Redesigning a nanobody against a YqcC family protein from Succinimonas

Target sequence: MSSFKELETILSEMENELKNLGLWDVPEPATEAFKSESPFYLDTMSFNEWLHYVLIRRLRDVIAASGKLPGKVRIFPYAYEYYNEDRSRYMGLLRSIHRLDSFFERTAAAS

Starting nanobody: QVKLQQSGGGLVQPGGSLRLSCAASESNLLLYNPGWYRQAPGNQRELVATIYVEGDTDYADSVKGRFTISRDNAKNTVYLQMNNLEPGDTAVYYCNLRDVLIGGPENRYWGQGTQVTVSS

Folding the sequences together gives this model.
């Protein structure tokens, strides 16, 4: 079992939660949106767009290249606040994001 | 603890070419938007070129058509090909990696700098 397999499992769970919310199958943002210098690209995309087209896409590229995983990933606090008005609806997604943060915390400590 | 090692600068005549390299270690270039900046004596550091993980590029107007930024993800290295160099290109050149997952100014890493001198 590799860390890449565990990571892909977490990403797949996150994708499924986004699909259940109707937030996965949305158009990719315009090219200019990816040039943001703001955290989570918050000035140019919604959080679900960032999760899909930046976070999940980039991490899957790393898995495919067998590249070195990031050591510092901390998304849950932002996600928890982002969905503060309807947390019960987003709880499955929030749990998957927390699982992702925990995964990177464990792998950074082991490095 | 991303570490950047630059190479490839030097002295060149006007009209000449140089290729700058910036090798990243202890991280994965797929997680960054690399950029090249330059600073001439007495001037502010200025952006020269950026390449995004999605493949798009941006260039300062003064270098468009002459400079090309590229990345080799297998070698974890960023390049700046500089053609048709002019005396105004004389500067210390810095590579920079900006984290694409957790943005913001604190998640940038800088190379040590390399001198490029264009002189007759």
């Amino acid at each position: 079992m590799s860390s890449f397999k565990e990571l892909e499992t977490i990403l797949s769970e996150m994708e499924n939660e986004l699909k259940n919310l109707g937030l996965w199958d949305v158009p990719e943002p315009a090219t200019e949106a990816f040039k943001s210098e703001s955290p989570f690209y918050l000035d140019t995309m919604s959080f679900n767009e960032w999760l899909h087209y930046v976070l999940i896409r980039r991490l899957r590229d790393v898995i495919a290249a067998s590249g070195k995983l990031p050591g510092k990933v901390r998304i849950f606090p932002y996600a928890y606040e982002y969905y503060n008005e309807d947390r019960s609806r987003y709880m499955g997604l929030l749990r998957s994001i927390h699982r992702l943060d925990s995964f990177f915390e464990r792998t950074a400590a082991a490095s | 603890q991303v570490k950047l090692q630059q190479s490839g600068g030097g002295l060149v005549q006007p009209g000449g070419s140089l290729r700058l390299s910036c090798a990243a270690s202890e991280s994965n270039l797929l997680l960054y938007n690399p950029g090249w900046y330059r600073q001439a004596p007495g001037n502010q550091r200025e952006l020269v070129a950026t390449i995004y993980v999605e493949g798009d590029t941006d260039y300062a107007d003064s270098v468009k058509g002459r400079f090309t930024i590229s990345r080799d993800n297998a070698k974890n290295t960023v390049y700046l090909q500089m053609n048709n160099l002019e005396p105004g290109d004389t500067a210390v050149y810095y590579c920079n990696l900006r984290d694409v997952l957790i943005g913001g100014p604190e998640n940038r890493y800088w190379g040590q700098g390399t001198q490029v001198t264009v002189s007759s």

The target site combines helical residues, including F34, K35, L55, R58 and V62, with loop residues around E37 and P70. The nanobody's CDR1 lies against target R58 to P70, CDR2 faces T31 to K35, and CDR3 reaches E37 and L55. Numbering runs sequentially along each chain, with no antibody scheme. All structures and binding outcomes here come from prediction, not measurement. Each step alters the baseline, the best design so far, and replacements are always in the binder.

1. The first replacements are L to R at position 30, V to A at 53 and R to D at 108. L30 rests on target D61 and V62, V53 on target R58, and R108 pairs with target E37. The set seems to diminish predicted affinity sharply. R30 keeps the backbone hydrogen bond to target R58, but A53 hardly reaches that residue and D108 has no stable partner. Reversing the charge opposite an acid is a plausible cause.

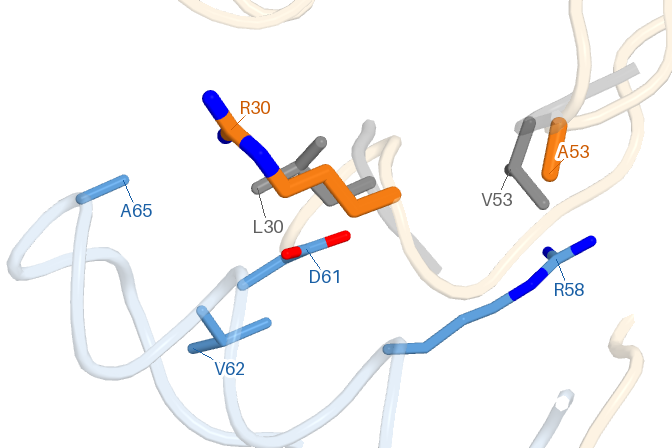
L to R at 30 and V to A at 53 near target R58, D61 and V62, with old side chains gray, new ones orange and target residues blue. Dashes in these pictures mark polar contacts in a single prediction; the description keeps to bonds found in a majority of the models.

2. Next come L to F at position 31, V to Y at 53 and E to L at 54. L31 lies on target V62 and P70, while V53 and E54 both meet target R58. In the model, this variant engages the target less strongly than the baseline. F31 adds target L59 and Y53 bonds to target D61, but L54 cannot form the salt bridge to R58. Extra contacts evidently need not improve the fit.

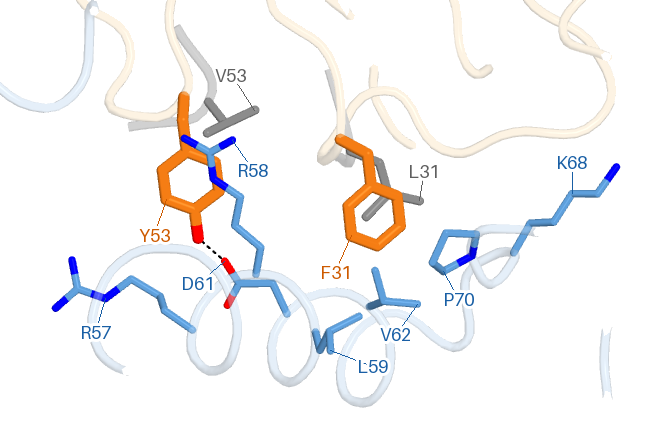
L to F at 31 and V to Y at 53, with target R58, L59, D61 and P70.

3. This step makes D to S at position 56 and I to R at 102. D56 pairs with target K35 but sits near the like-charged E32; I102 skims the target around K72. The binder ends up with better predicted binding and becomes the baseline. R102 hydrogen-bonds to the target K72 backbone, and V53 shifts onto target F34 and Y41. Neutral S56 may relieve repulsion, although salt bridges from both 54 and 56 disappear.

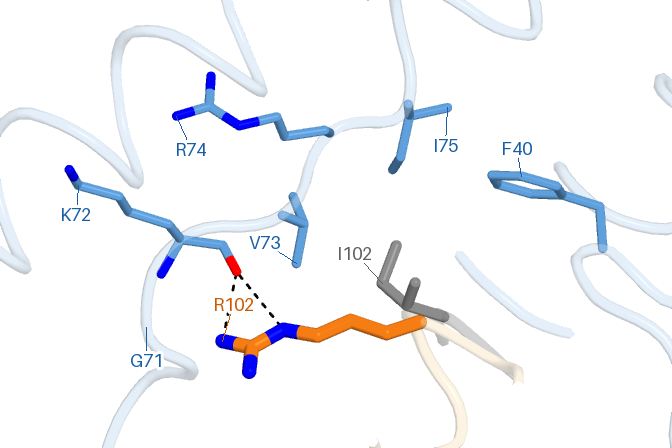
I to R at 102, with target F40, K72 and V73.

4. The replacements are S to T at position 27, E to D at 54 and R to S at 102. S27 grazes target K68, E54 lies on target F34, and R102 makes its new hydrogen bond. Modelled against the target, the variant shows essentially no change in affinity, so the baseline stays. T27 and D54 keep their predecessors' contacts while S102 loses its own, suggesting that this bond is dispensable.

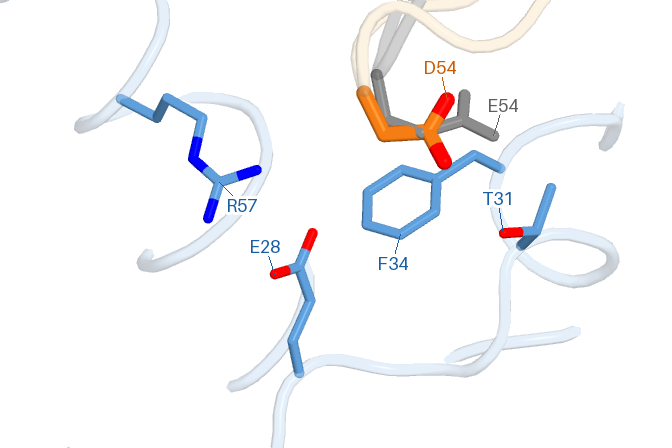
E to D at 54, with target T31 and F34.

5. L to K at position 30 and L to D at 31 accompany G to V at 104. The leucines cover target V62 and its neighbors; G104 brushes target P39. The binder may well bind far less avidly, and no reliable pose is predicted. Putting a charge against nonpolar V62 and P70 is a likely liability.

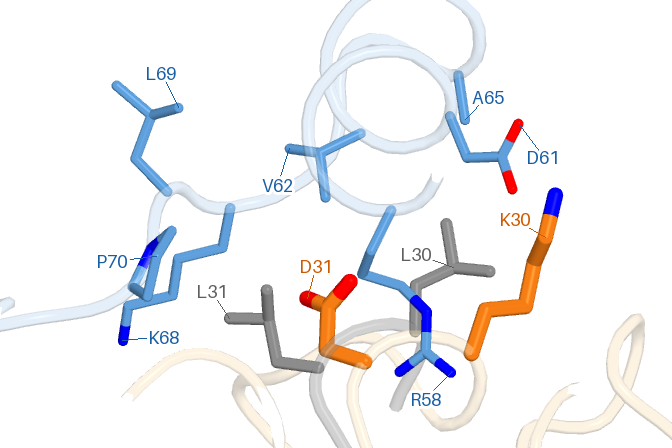
L to K at 30 and L to D at 31, with target R58, V62 and P70.

6. Here the replacements are Y to D at position 52, R to W at 102 and G to Y at 103. The old residues meet target K35, K72 and, faintly, P39. Computationally, this binder compares very unfavorably with the baseline. Its placement is uncertain, so either the lost ring at 52 or crowding in CDR3 could be responsible.

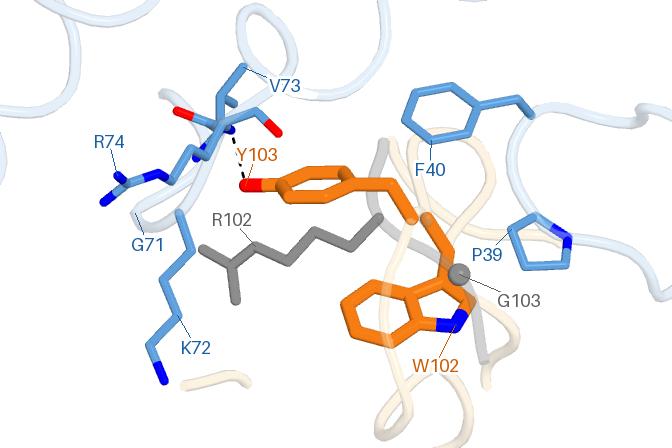
R to W at 102 and G to Y at 103, with target P39, F40 and K72.

7. N to D at position 28 joins L to R at 30 and V to G at 53. N28 bonds to the target K68 backbone, L30 lies on target R58 and V62, and V53 on target F34, Y41 and V54. The combination seems to enhance predicted affinity and is carried forward. D28 moves to target V62, and R30 lies along V62 and the acidic D61. Binder N33 and the Y32 backbone now hydrogen-bond to target R58, perhaps because glycine makes room. R30 also appeared in step 1, so its company apparently matters.

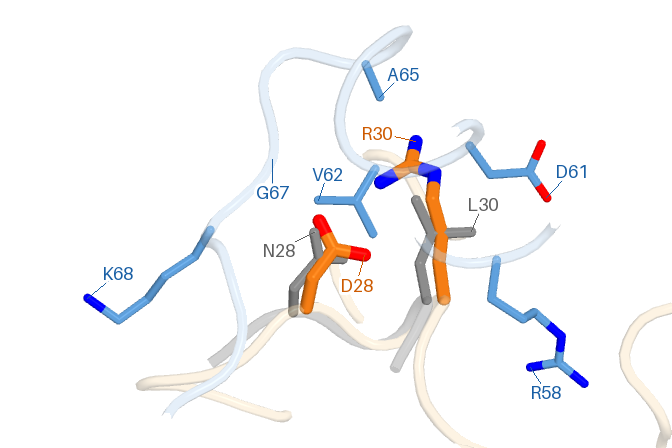
L to R at 30 and N to D at 28, with target D61, V62 and K68.

8. The step combines D to N at position 58, R to K at 102 and G to A at 103. D58 pairs with target K35, R102 bonds to target K72, and G103 just reaches target P39. This variant is predicted to engage the target more strongly and becomes the baseline. N58 and K102 make little contact, but A103 settles on target P39 and F40, a suitable surface for a methyl group. Binder T57 and R98 gain hydrogen bonds to target K35 and E37, and L101 reaches target W50. Together these may outweigh the lost salt bridge.

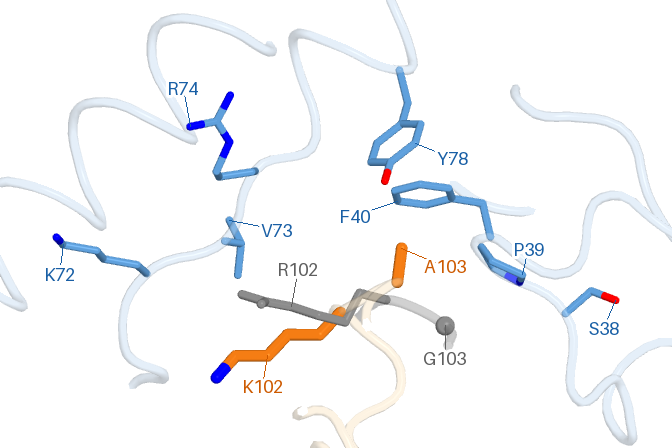
G to A at 103 and R to K at 102, with target P39, F40 and K72.

9. Next are D to N at position 28, E to D at 54 and R to S at 108, where the old residues contact target V62, F34 and E37 respectively. The binder ends up binding far worse in the model. N28 returns to target K68, D54 leaves F34, and S108 loses the salt bridge. Since D54 was tolerated in step 4, the other two are likelier causes.

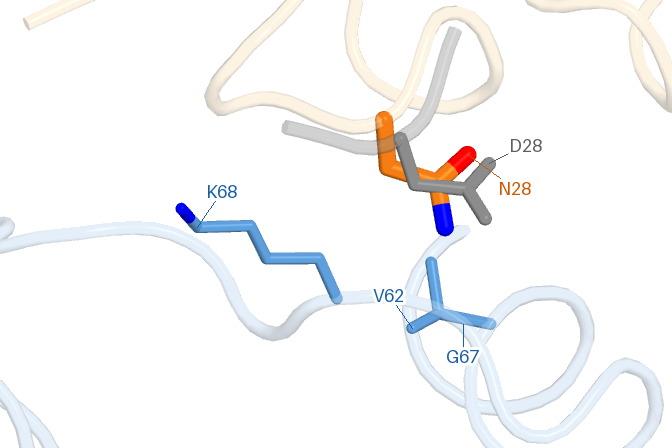
D to N at 28, with target V62 and K68.

10. The replacements are E to N at position 26, L to F at 31 and E to T at 54. E26 grazes target K68, L31 covers target V62 and P70, and E54 meets target T31 and F34. The computed result is a large loss in affinity. F31 reaches target L55 and L59, while binder L101 leaves L55 and A103 leaves target F40. The ring may displace CDR3.

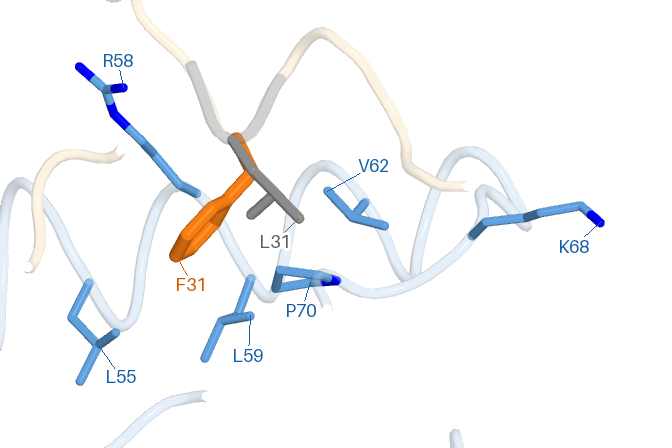
L to F at 31, with target L55, L59 and P70.

11. S to R at position 27 comes with D to N at 28 and T to S at 57. S27 brushes target K68, D28 touches target V62, and the T57 backbone bonds to target K35. The prediction is that the binder may well bind much less avidly. N28 again turns to K68, and S57 loses its bond. R27 adds little contact and may be repelled by K68.

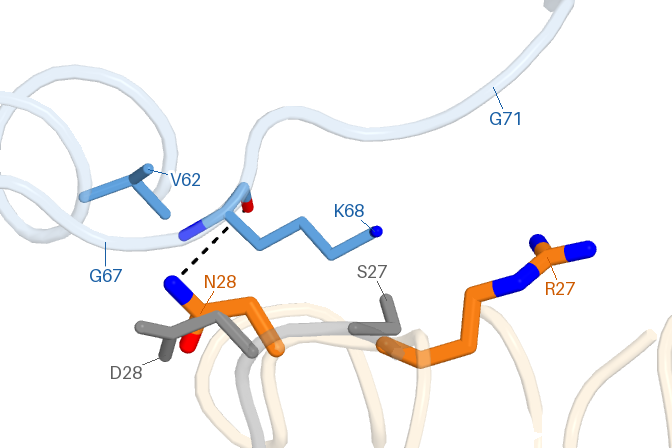
D to N at 28 and S to R at 27, with target V62, K68 and G71.

12. Y to K at position 52 and V to K at 100 alter residues resting on target K35 and on target V54 and R58, respectively. Computationally, the variant binds far less favorably, with no dependable pose. Both lysines would face positive charges, so repulsion is a reasonable inference.

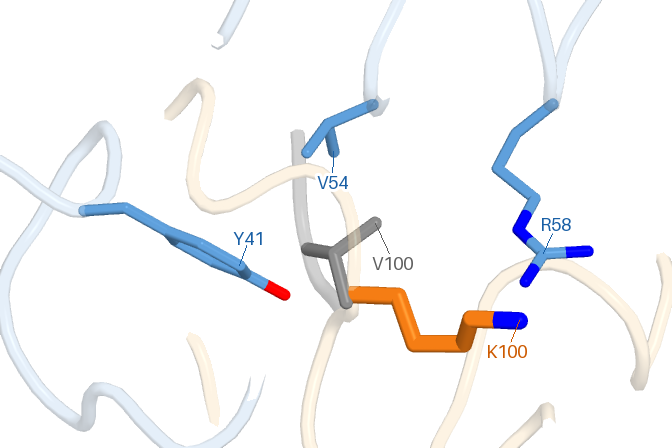
V to K at 100, with target Y41, V54 and R58.

13. This step makes R to G at position 30, T to V at 57 and R to P at 98. R30 lies on target D61 and V62, T57 bonds to target K35, and R98 grips target E37. These replacements seem to diminish predicted affinity greatly, leaving the pose unresolved. Losing two arginines beside acids could explain this, as could a backbone distorted by proline.

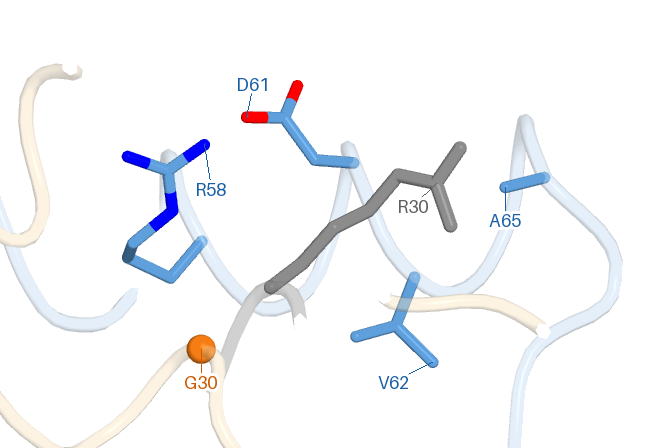
R to G at 30, with target R58, D61 and V62.

14. D to N at position 28 now accompanies Y to W at 32 and L to M at 101. D28 touches target V62, the Y32 backbone bonds to target R58, and L101 sits among target W50, L55 and V73. The modelled variant engages the target much less strongly. W32 keeps the bond, and M101 spreads toward target L59 and F104 but leaves W50. N28 bonds to target K68, as in step 11. The contacts single out no cause.

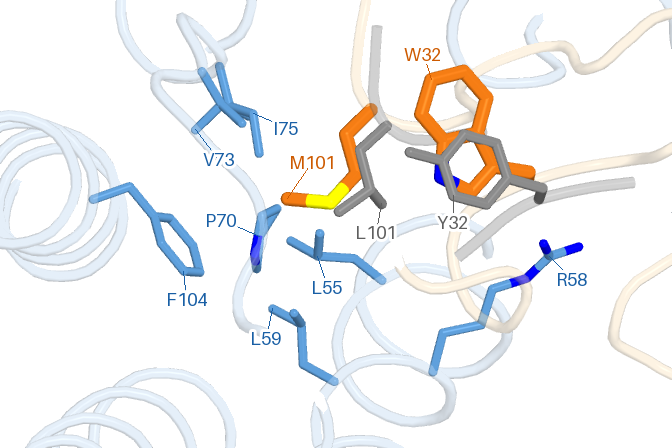
L to M at 101 and Y to W at 32, with target L55, R58, V73 and F104.

15. R to L at position 30 and G to V at 53 restore two starting residues. R30 lies on target D61 and V62; G53 scarcely meets target R58. Predicted binding ends up far worse. L30 keeps the side-chain contacts, but V53 presses on R58, and binder Y32 and N33 lose their hydrogen bonds to it. This supports the idea that R58 needs room.

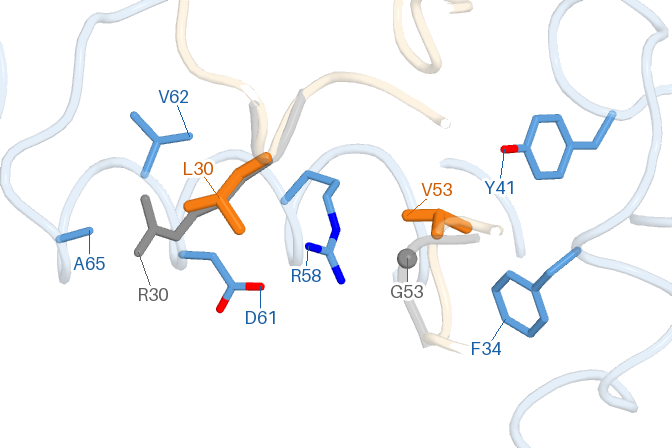
R to L at 30 and G to V at 53, with target Y41, R58 and D61.

16. The replacements are D to S at position 28, G to R at 53 and R to K at 98, at contacts with target V62, R58 and E37 respectively. The model gives a large loss in affinity. The binder shifts, and K98 barely reaches E37. R53 pairs with target D61 but lies against target R57 and R58, probably an electrostatic penalty.

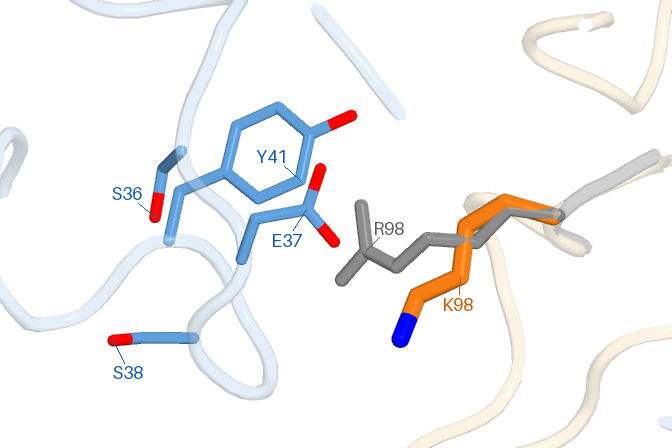
R to K at 98, with target E37 and Y41.

17. S to N at position 56 joins R to K at 98 and V to R at 100. S56 skims target T31 and K35, R98 holds target E37, and V100 lies on target V54 and R58. The binder may well bind far less avidly, and its predicted position is unreliable. As in step 12, a cation at 100 may conflict with R58.

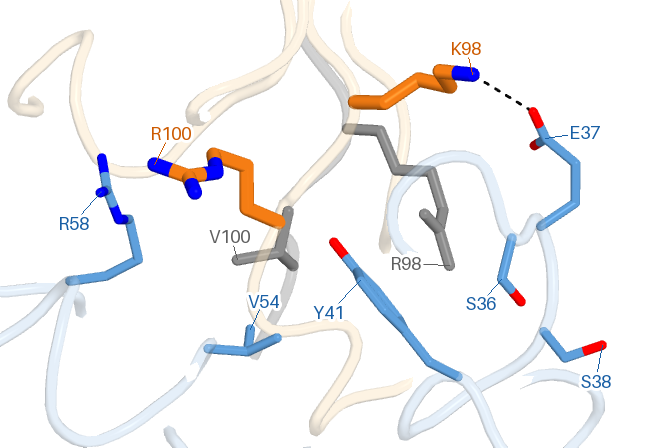
V to R at 100 and R to K at 98, with target E37, V54 and R58.

18. E to Y at position 26 is paired with N to W at 33. E26 grazes target K68, whereas N33 hydrogen-bonds to target Y41 and R58. Computationally, the variant compares very poorly with the baseline and finds no convincing pose. Tryptophan is probably too bulky for the asparagine's place.

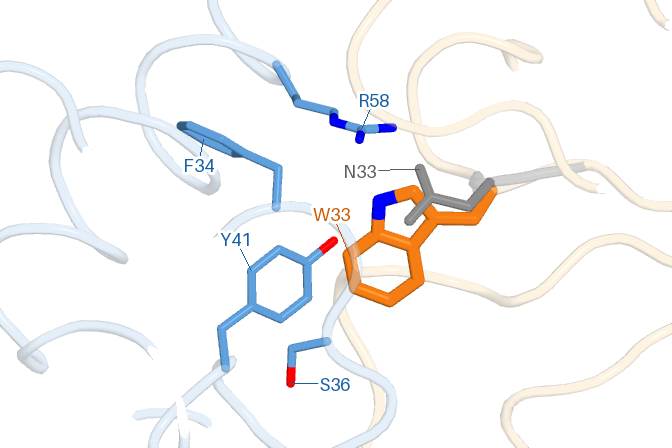
N to W at 33, laid onto the earlier design's pose, with target F34, Y41 and R58.

19. N to W at position 33 is now combined with R to K at 108, at contacts with target Y41 and R58 and with target E37. The pair seems to diminish predicted affinity severely. The binder shifts, W33 only brushes the target, and K108 has no stable partner. Lost hydrogen bonds from binder Y32, N33 and T57 suggest broad disruption.

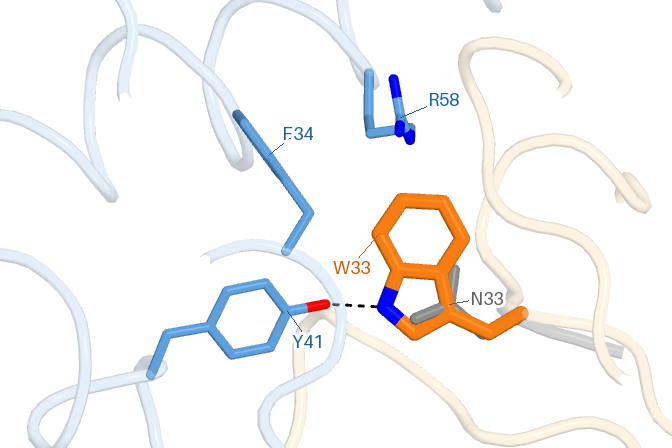
N to W at 33, with target F34, Y41 and R58.

The best design carries the replacements from steps 3, 7 and 8. It has a confidently modelled interface and is predicted to bind far better than the start.

Final nanobody: QVKLQQSGGGLVQPGGSLRLSCAASESDLRLYNPGWYRQAPGNQRELVATIYGEGSTNYADSVKGRFTISRDNAKNTVYLQMNNLEPGDTAVYYCNLRDVLKAGPENRYWGQGTQVTVSS

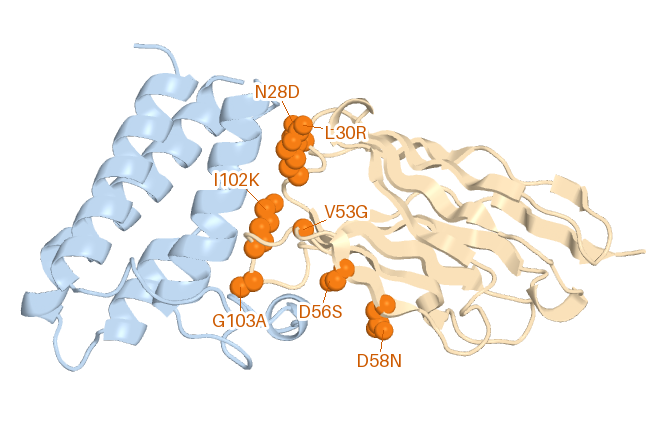
The final complex, with target pale blue, binder pale orange and side chains that differ from the start as orange spheres.

Because every step changes several residues, individual preferences remain inferences. The predictions favor surrounding target R58 with hydrogen bonds from binder N33 and the backbones of 30 and 32, with glycine at 53 leaving space. They favor binder arginines at 98 and 108 for target E37, R30 beside target D61, and D28 by target V62. Nonpolar patches suit modest aliphatic side chains: binder L31 on target V62 and P70, V100 on V54, L101 among W50, L55 and V73, and A103 on P39 and F40. Binder Y52 and the T57 backbone hold target K35 without a salt bridge, while position 102 accepts several polar residues. The predictions argue against large rings at 31 or 33, positive charges at 53 or 100, and giving up either arginine facing target E37, even for lysine.